# Designing a minibinder against TATA-box binding protein

Target, TATA-box binding protein from Pentapetalae: MEELYYSSLYGGRVSYQRVETQNITQTVNIVASCDVKFNIKLERLAAAAISHGVVVYEPELFPGLVVWMKQPKIVLLIFASGKMVIAGAKVRDETYTAFANIYPVLKKIQQ

Starting binder: MKLSKEEAKEAAKQLLDGGIKAVRGELSEDLVKAIVNRMQLLRDLGSEEFMEKKEYVLNMADKAKSEEEVEKARKLGYKEIDEFIDKKFNQ

Folding the sequences together gives this model.
Amino acid sequence: MEELYYSSLYGGRVSYQRVETQNITQTVNIVASCDVKFNIKLERLAAAAISHGVVVYEPELFPGLVVWMKQPKIVLLIFASGKMVIAGAKVRDETYTAFANIYPVLKKIQQ
Amino acid sequence: MKLSKEEAKEAAKQLLDGGIKAVRGELSEDLVKAIVNRMQLLRDLGSEEFMEKKEYVLNMADKAKSEEEVEKARKLGYKEIDEFIDKKFNQ
């Protein structure tokens, strides 16, 4: 596992996790983190994010909310602090697309 | 689904370990699947008390400056899990 990048998009970092294979040019799991710098009401997000995919939120067991986004096929783990982790991308653009898809929802819930 | 006391402790520790990795930026799709699976196994044990203890430990791990501090957080969390599960199963 290797951390290759630092991204300032909304104060976040982009890390690469490379799976060592015979084909070393292949990146099979890209992990990014970011901080939107505002608090997120996870209960409202759980309801609002259903249109993007499968949502898992069990606040009595785990402080994060999981979105299995359908398009792109990406998992997001989102915390009430505004920090999140975006994982499962095969190319960096999928990470940014997943963020671009969820960010308007986060801004709307903020209001 | 009914877990034995030992199974519940193991699942809760695995969930804590996943949370520690997540707050330290070491997440993967497989790790998220493991977190979700453990939440499903533990769904009948959830409570504000369970979450409060987990959040404290996760904050320690998030702010840790060394692997020694991460290990200290993990040990605390394991102890709290053992105590909570013992208490829950003795009711």

All structures and binding effects described here were predicted by computation, not measured.

## Helix 2 and its flanking residues

Relative to the starting design, which was the first baseline, the binder substitutions L27->F, K33->E and M39->F greatly weakened the predicted association with the target. Loop residue L27 had rested on target L77 and V85, while in helix 2, K33 had lain against target W68 and M39 against target E58, L61 and F62. The variant could not be placed reliably on the target. The rigid rings may have fitted poorly, but no single substitution could be blamed.

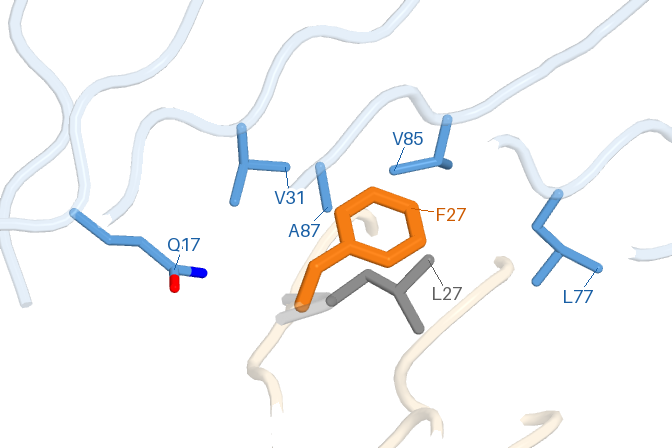
L27->F overlaid on the earlier pose near target V31, L77 and V85, with the old side chain gray, the new one orange and target residues blue. Each close-up shows one of several predicted models, with close polar atoms joined by dashes; only those that persist from model to model count as bonds in the text.

With M39->F, R43->Y and L58->D, predicted binding weakened sharply. Besides the contacts of M39, the baseline had a glancing touch from R43 in helix 2 to target L61, and L58 in helix 3 against target P63. No dependable bound arrangement emerged. Added bulk near target L61 and a charge beside the nonpolar proline were both plausible causes.

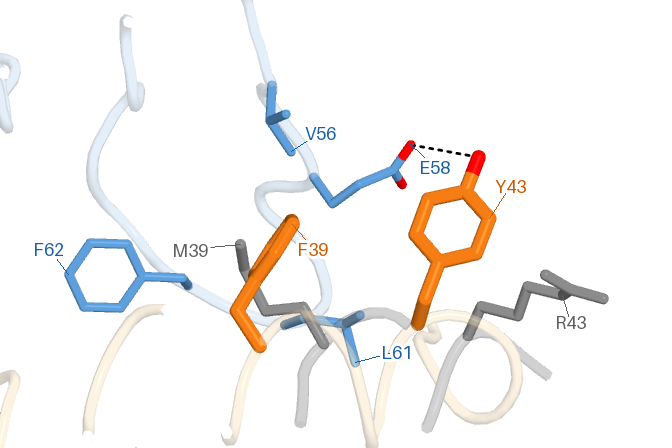
M39->F and R43->Y with target V56, E58, L61 and F62.

For E26->D, in the loop before helix 2, the prediction was that binding held. E26 had made no lasting contact, and the shorter aspartate only grazed target Q17. Exchanging acids at the rim seemed to matter little, and the baseline was kept.

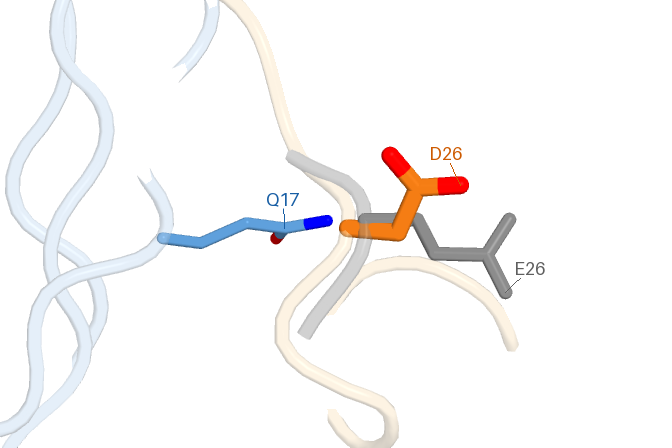
E26->D beside target Q17.

Judged against the baseline, I35->K conferred greatly diminished binding in the prediction. I35 in helix 2 had sat against target F62, and the lysine variant found no convincing placement. A branched hydrocarbon suits an aromatic ring, whereas burying a charge there probably cost too much.

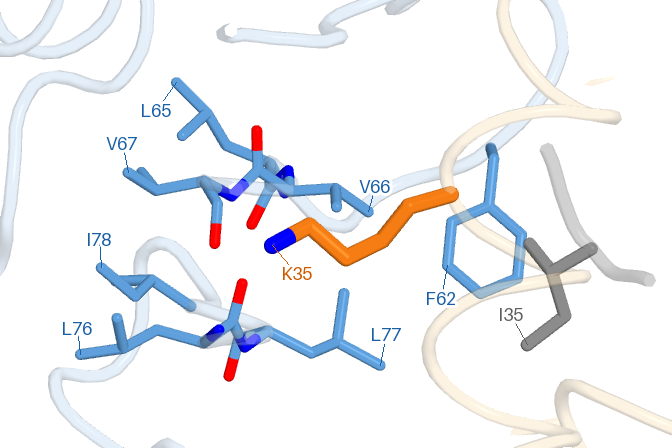
I35->K overlaid on the earlier pose near target F62, V66 and L77.

Relative to the baseline, R43->L, E55->R and D62->E weakened the modelled association. L43 settled against target E58 and L61, where arginine had only brushed L61. In helix 3, R55 kept little of the glutamate's packing against target P63, while E62 preserved the salt bridge to target K83. Binder K54 gained a hydrogen bond to the backbone of target L61, but binder F50 lost its contact with that leucine. The losses along helix 3 may have outweighed the gains.

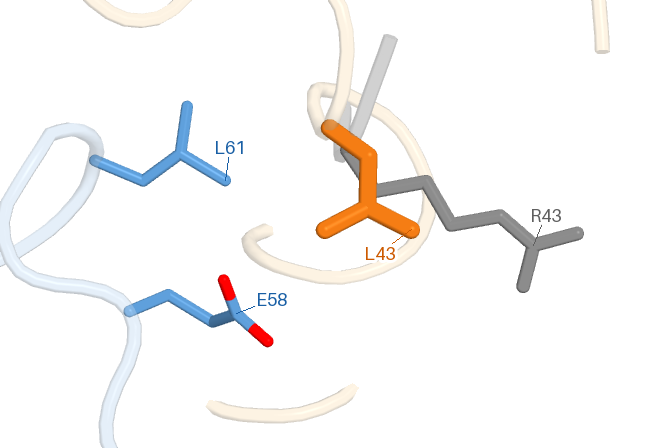
R43->L with target E58 and L61.

## The binder loop over the target's strands

With G25->M, predicted binding improved greatly. Glycine, lacking a side chain, had made no lasting contact from this loop. Methionine reached target S15, V31, A32 and S33, and the backbone of binder L27 gained a hydrogen bond to target N29. The flexible, nonpolar side chain probably helped by covering unused surface. This variant became the baseline.

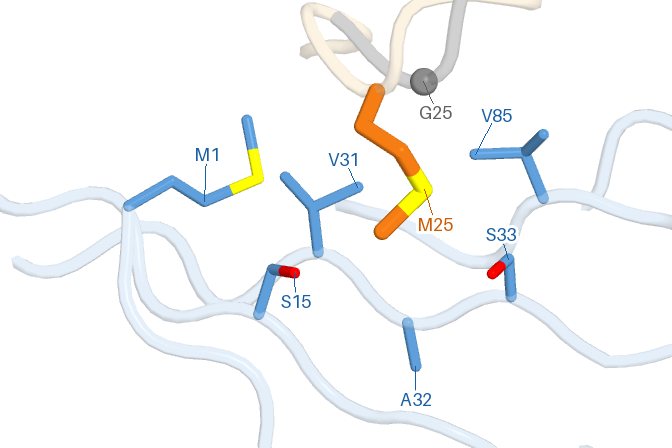
G25->M with target S15, V31, A32 and S33.

For L27->A, R43->K and G46->A, the computed result was improved binding. A27 kept target V85 but gave up target A87 and the hydrogen bond to target N29, which now bonded to binder E29. K43, like the arginine, only skimmed target L61. In the loop after helix 2, A46 turned a light touch on target E60 and L61 into packing.

Elsewhere, binder A22 met target F79, binder M25 traded target V31 and A32 for K83, and binder V32 left target W68. The smaller residue at position 27 may have let the loop resettle, though its effect was not isolated. All three substitutions were carried forward.

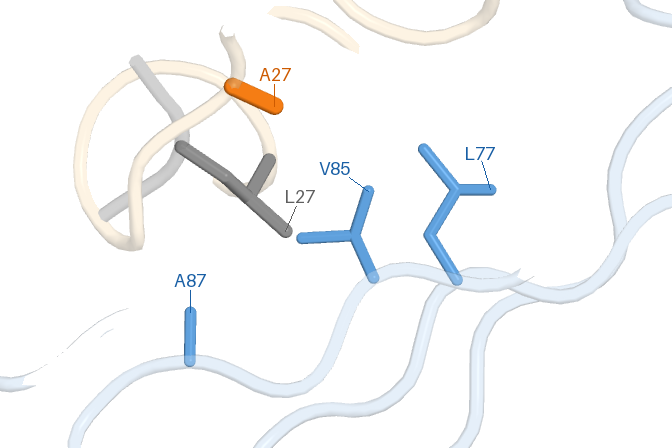
L27->A with target L77, V85 and A87.

Judged against the baseline, E29->L in helix 2 conferred essentially no change in predicted binding. Glutamate had hydrogen-bonded to target N29 and lain against target A87 and G88. Leucine instead leaned on target N29, W68 and V75, while binder M39 lost target L61. The new nonpolar contact apparently just offset the losses, and E29 stayed.

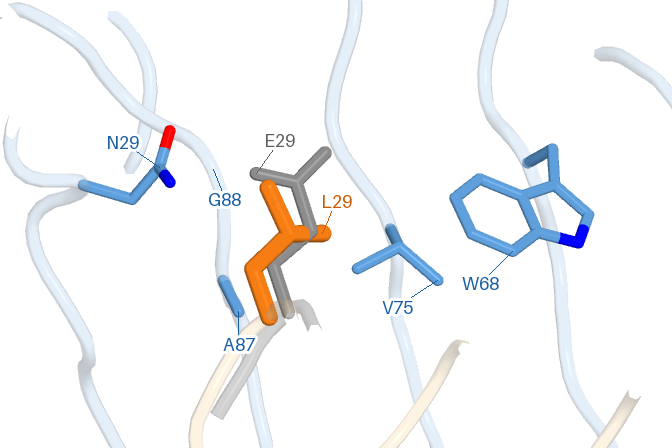
E29->L with target N29, W68, V75, A87 and G88.

## The target's strands and its E58 to P63 loop

Relative to the baseline, V32->I, L41->E and M51->K strengthened the predicted association. I32 in helix 2 met target V66, V75 and L77 as valine had, perhaps filling that hydrophobic patch more fully. Position 41 had no stable target contact in either form. In helix 3, M51 had covered target E60 through P63, whereas K51 lay against P59 and E60, where a positive charge could suit the acid.

Binder E29 gained target V75 and binder K54 gained target L61, while binder L15, E29 and A46 lost target F62, A87 and E60, respectively. The credit could not be divided, and all three substitutions entered the baseline.

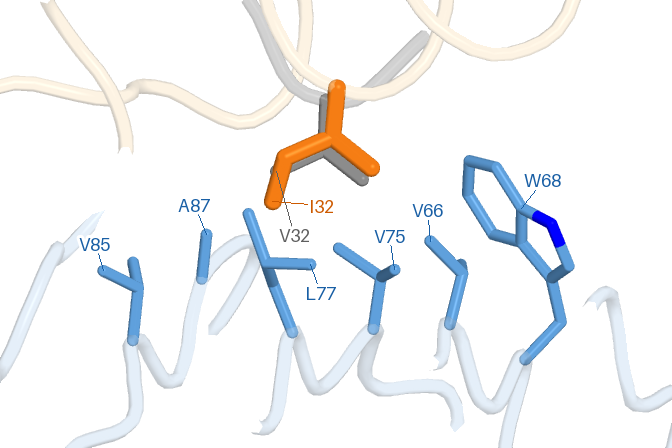
V32->I with target V66, W68, V75 and L77.

With K43->I, F50->N and K51->S, modelled binding fell steeply. K43 had scarcely reached target L61, but F50 had pressed against it, and K51 had met target P59 and E60. The variant had no trustworthy binding position. Its small polar residues may have stripped away the support that helix 3 gave to this target loop.

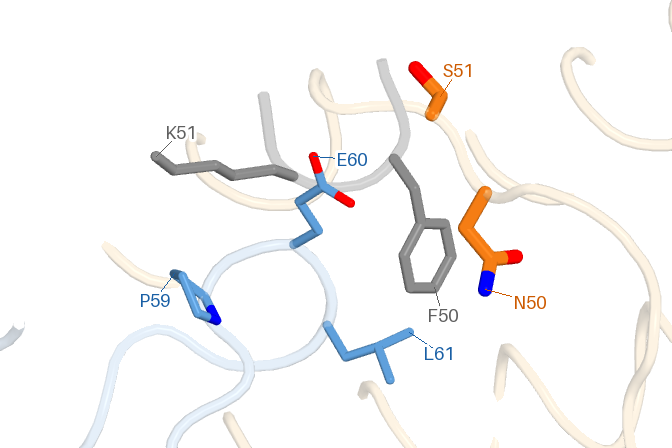
F50->N and K51->S overlaid on the earlier pose near target P59, E60 and L61.

For M25->K, the prediction was that binding worsened. The loop methionine had nestled against target S33, F79, K83 and V85, whereas lysine only brushed target M1, E3, S15, Q17 and S33. Binder L15 regained target F62, but binder E29 lost target V75. Lysine is also long and flexible, so nonpolar character, beyond reach alone, seemed to matter here.

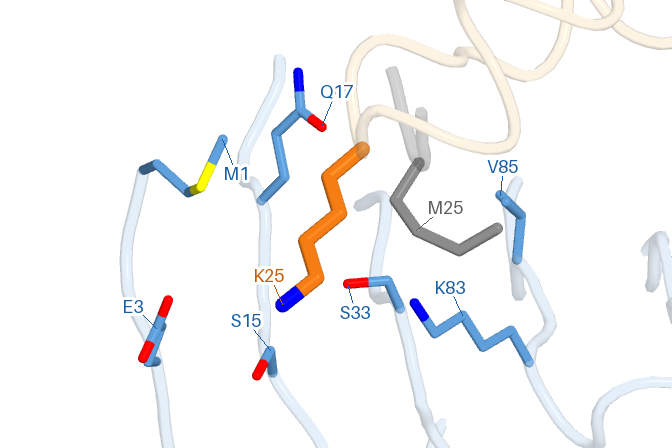
M25->K with target M1, E3, S15, Q17, S33, K83 and V85.

Judged against the baseline, K33->M, I35->V and A46->E conferred much poorer predicted binding. M33 and V35 kept their respective partners, target W68 and F62. A46 had rested on target L61; E46 did too, but brought its negative charge close to target E58 and E60. Binder F50 lost target L61, and binder E29 lost its hydrogen bond. Repulsion was a likely contributor, although the smaller valine could also have hurt.

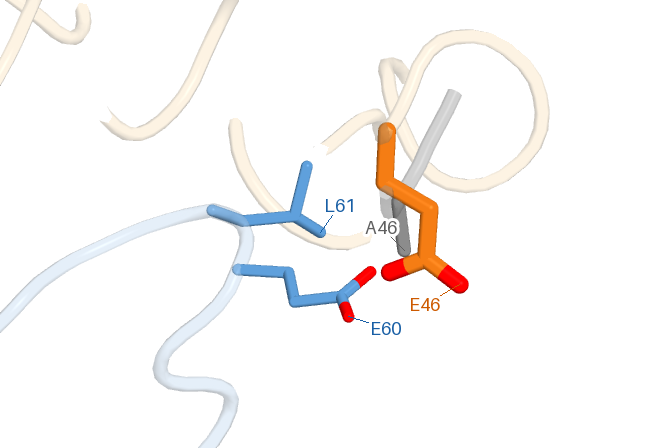
A46->E with target E60 and L61.

## The binding faces of the helices

Relative to the baseline, I35->S, E55->D and D62->P severely weakened the computed association. I35 had covered target F62, E55 had grazed target P63, and D62 had formed a salt bridge with target K83. No reliable complex was obtained. Serine offers little nonpolar surface, and proline both removes the charge and tends to disrupt a helix, so several causes were possible.

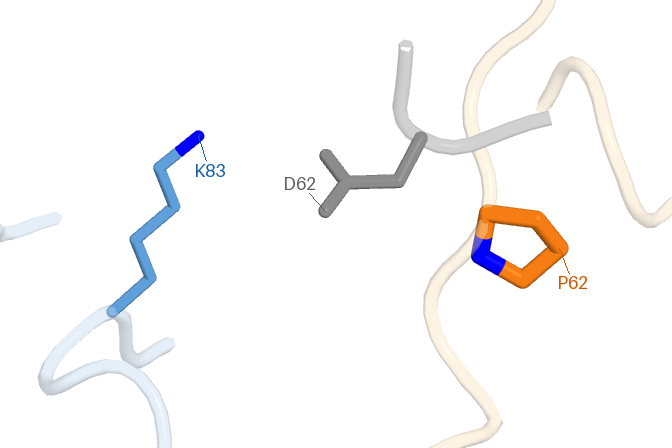
D62->P overlaid on the earlier pose near target K83.

With I32->L, L42->F and L58->K, predicted binding weakened greatly. L32 retained target V75 and L77 but lost V66. F42 in helix 2 made fuller contact with target L61 than leucine had, and K58 remained against target P63. These modest shifts did not account for the size of the drop, though altered branching at position 32 or charge at position 58 may have contributed.

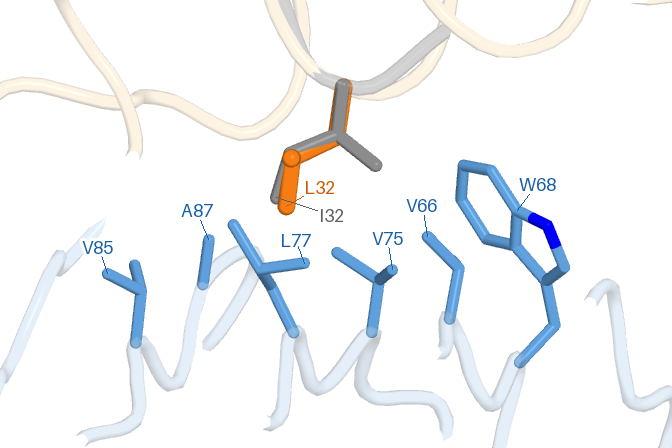
I32->L with target V66, V75 and L77.

For K54->M in helix 3, modelled binding held about level. Lysine had lain against target L61, while methionine only skimmed L61 and P63. Binder L15 and L58 picked up target F62, and binder A46 picked up target E60, possibly in compensation. The baseline kept K54.

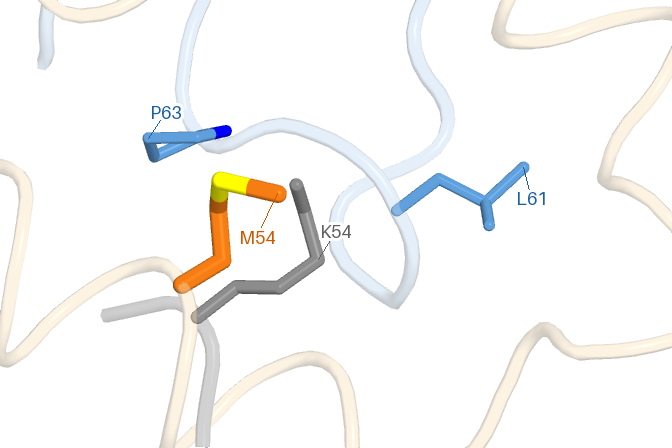
K54->M with target L61 and P63.

Judged against the baseline, M39->N conferred far weaker predicted binding. Methionine had spanned target V56, E58, L61 and F62, but asparagine reached only L61. A new contact between binder A46 and target E60 did not make up for it. The short amide was probably unable to fill this largely hydrophobic space between strand and loop.

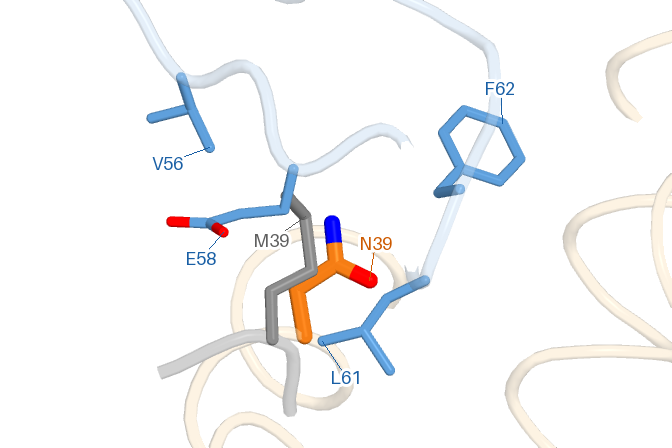
M39->N with target V56, E58, L61 and F62.

Relative to the baseline, A22->I, K33->P and M39->F greatly weakened the expected association. A22 in helix 1 had touched target F79, K33 had flanked target W68, and M39 had bridged strand and loop. The variant's position on the target was uncertain. Proline may have distorted helix 2, or the larger side chains may have crowded the interface. Every variant carrying M39->F fared badly, but each also carried other substitutions.

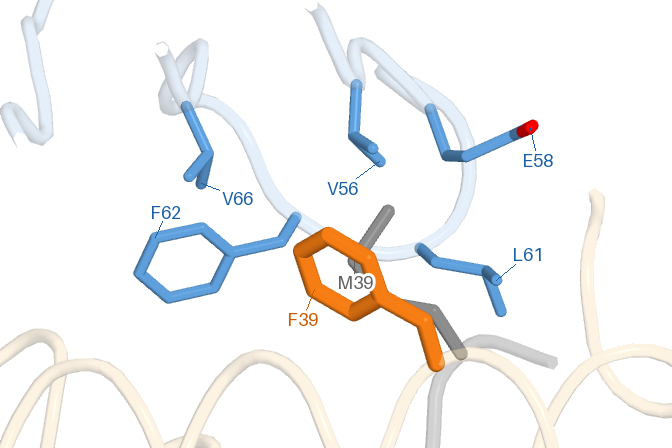
M39->F with target V56, E58, L61, F62 and V66.

With E29->V, I32->V and K54->F, predicted binding weakened. V29 touched only target A87, giving up target V75, G88 and the hydrogen bond to N29. V32 kept the isoleucine's partners and added target W68, while F54 made looser contact with target L61 than lysine had. Since E29->L had shed the same hydrogen bond without evident cost, reduced side-chain volume over the strands was a likelier, though unproven, explanation.

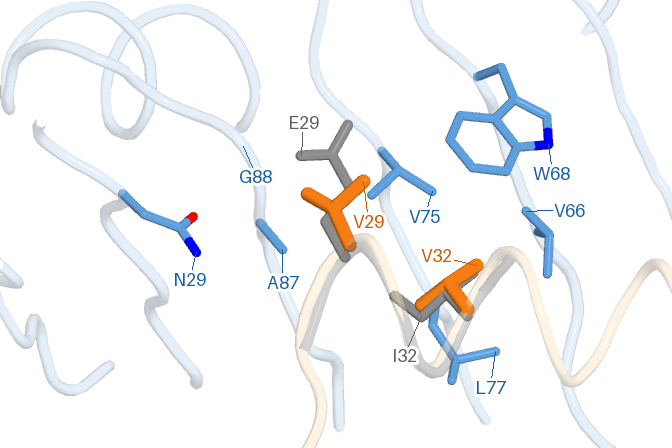
I32->V and E29->V with target N29, V66, W68, V75, L77 and A87.

## The whole interface

The best design overall carried G25->M, L27->A, V32->I, L41->E, R43->K, G46->A and M51->K, and was predicted to bind far better than the start, with a confidently modelled interface.

Final binder: MKLSKEEAKEAAKQLLDGGIKAVRMEASEDLIKAIVNRMQELKDLASEEFKEKKEYVLNMADKAKSEEEVEKARKLGYKEIDEFIDKKFNQ

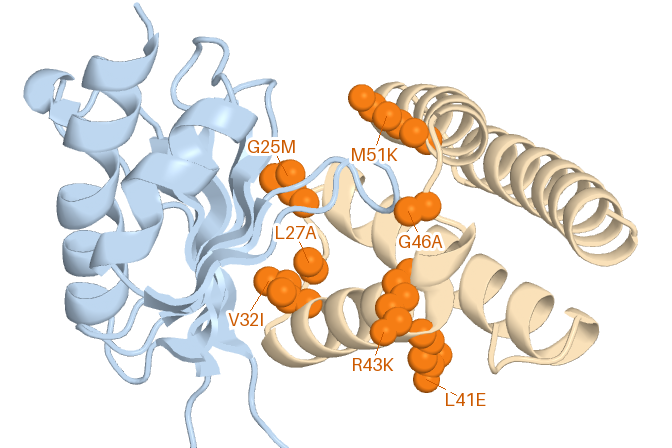
The final complex, with the target pale blue, the binder pale orange and side chains that differ from the start as orange spheres.

Over the target's strands, the predictions favored nonpolar coverage. The clearest gain came from methionine at binder position 25, which ended up against target S33, F79, K83 and V85. Binder A22 and V23 also met target F79, and binder V36 met target V56 and V66. Alanine at position 27 and isoleucine at 32 belonged to favored combinations, and position 29 accepted either glutamate or leucine.

At the target's E58 to P63 loop, the predictions favored a branched hydrophobic residue at binder position 35 against target F62, and a long, flexible, nonpolar one at 39. Binder A46 and F50 lay against target L61, binder K51 beside target E60, and binder L58 against target P63. Farther along helix 3, the acidic D62 paired with target K83.

The predictions argued most directly against lysine at binder positions 25 and 35 and asparagine at 39. On the weaker evidence of combined substitutions, they also favored avoiding phenylalanine at 39, an acid at 46, small polar residues at 35, 50 and 51, a charge at 58, and proline within the contacting helices.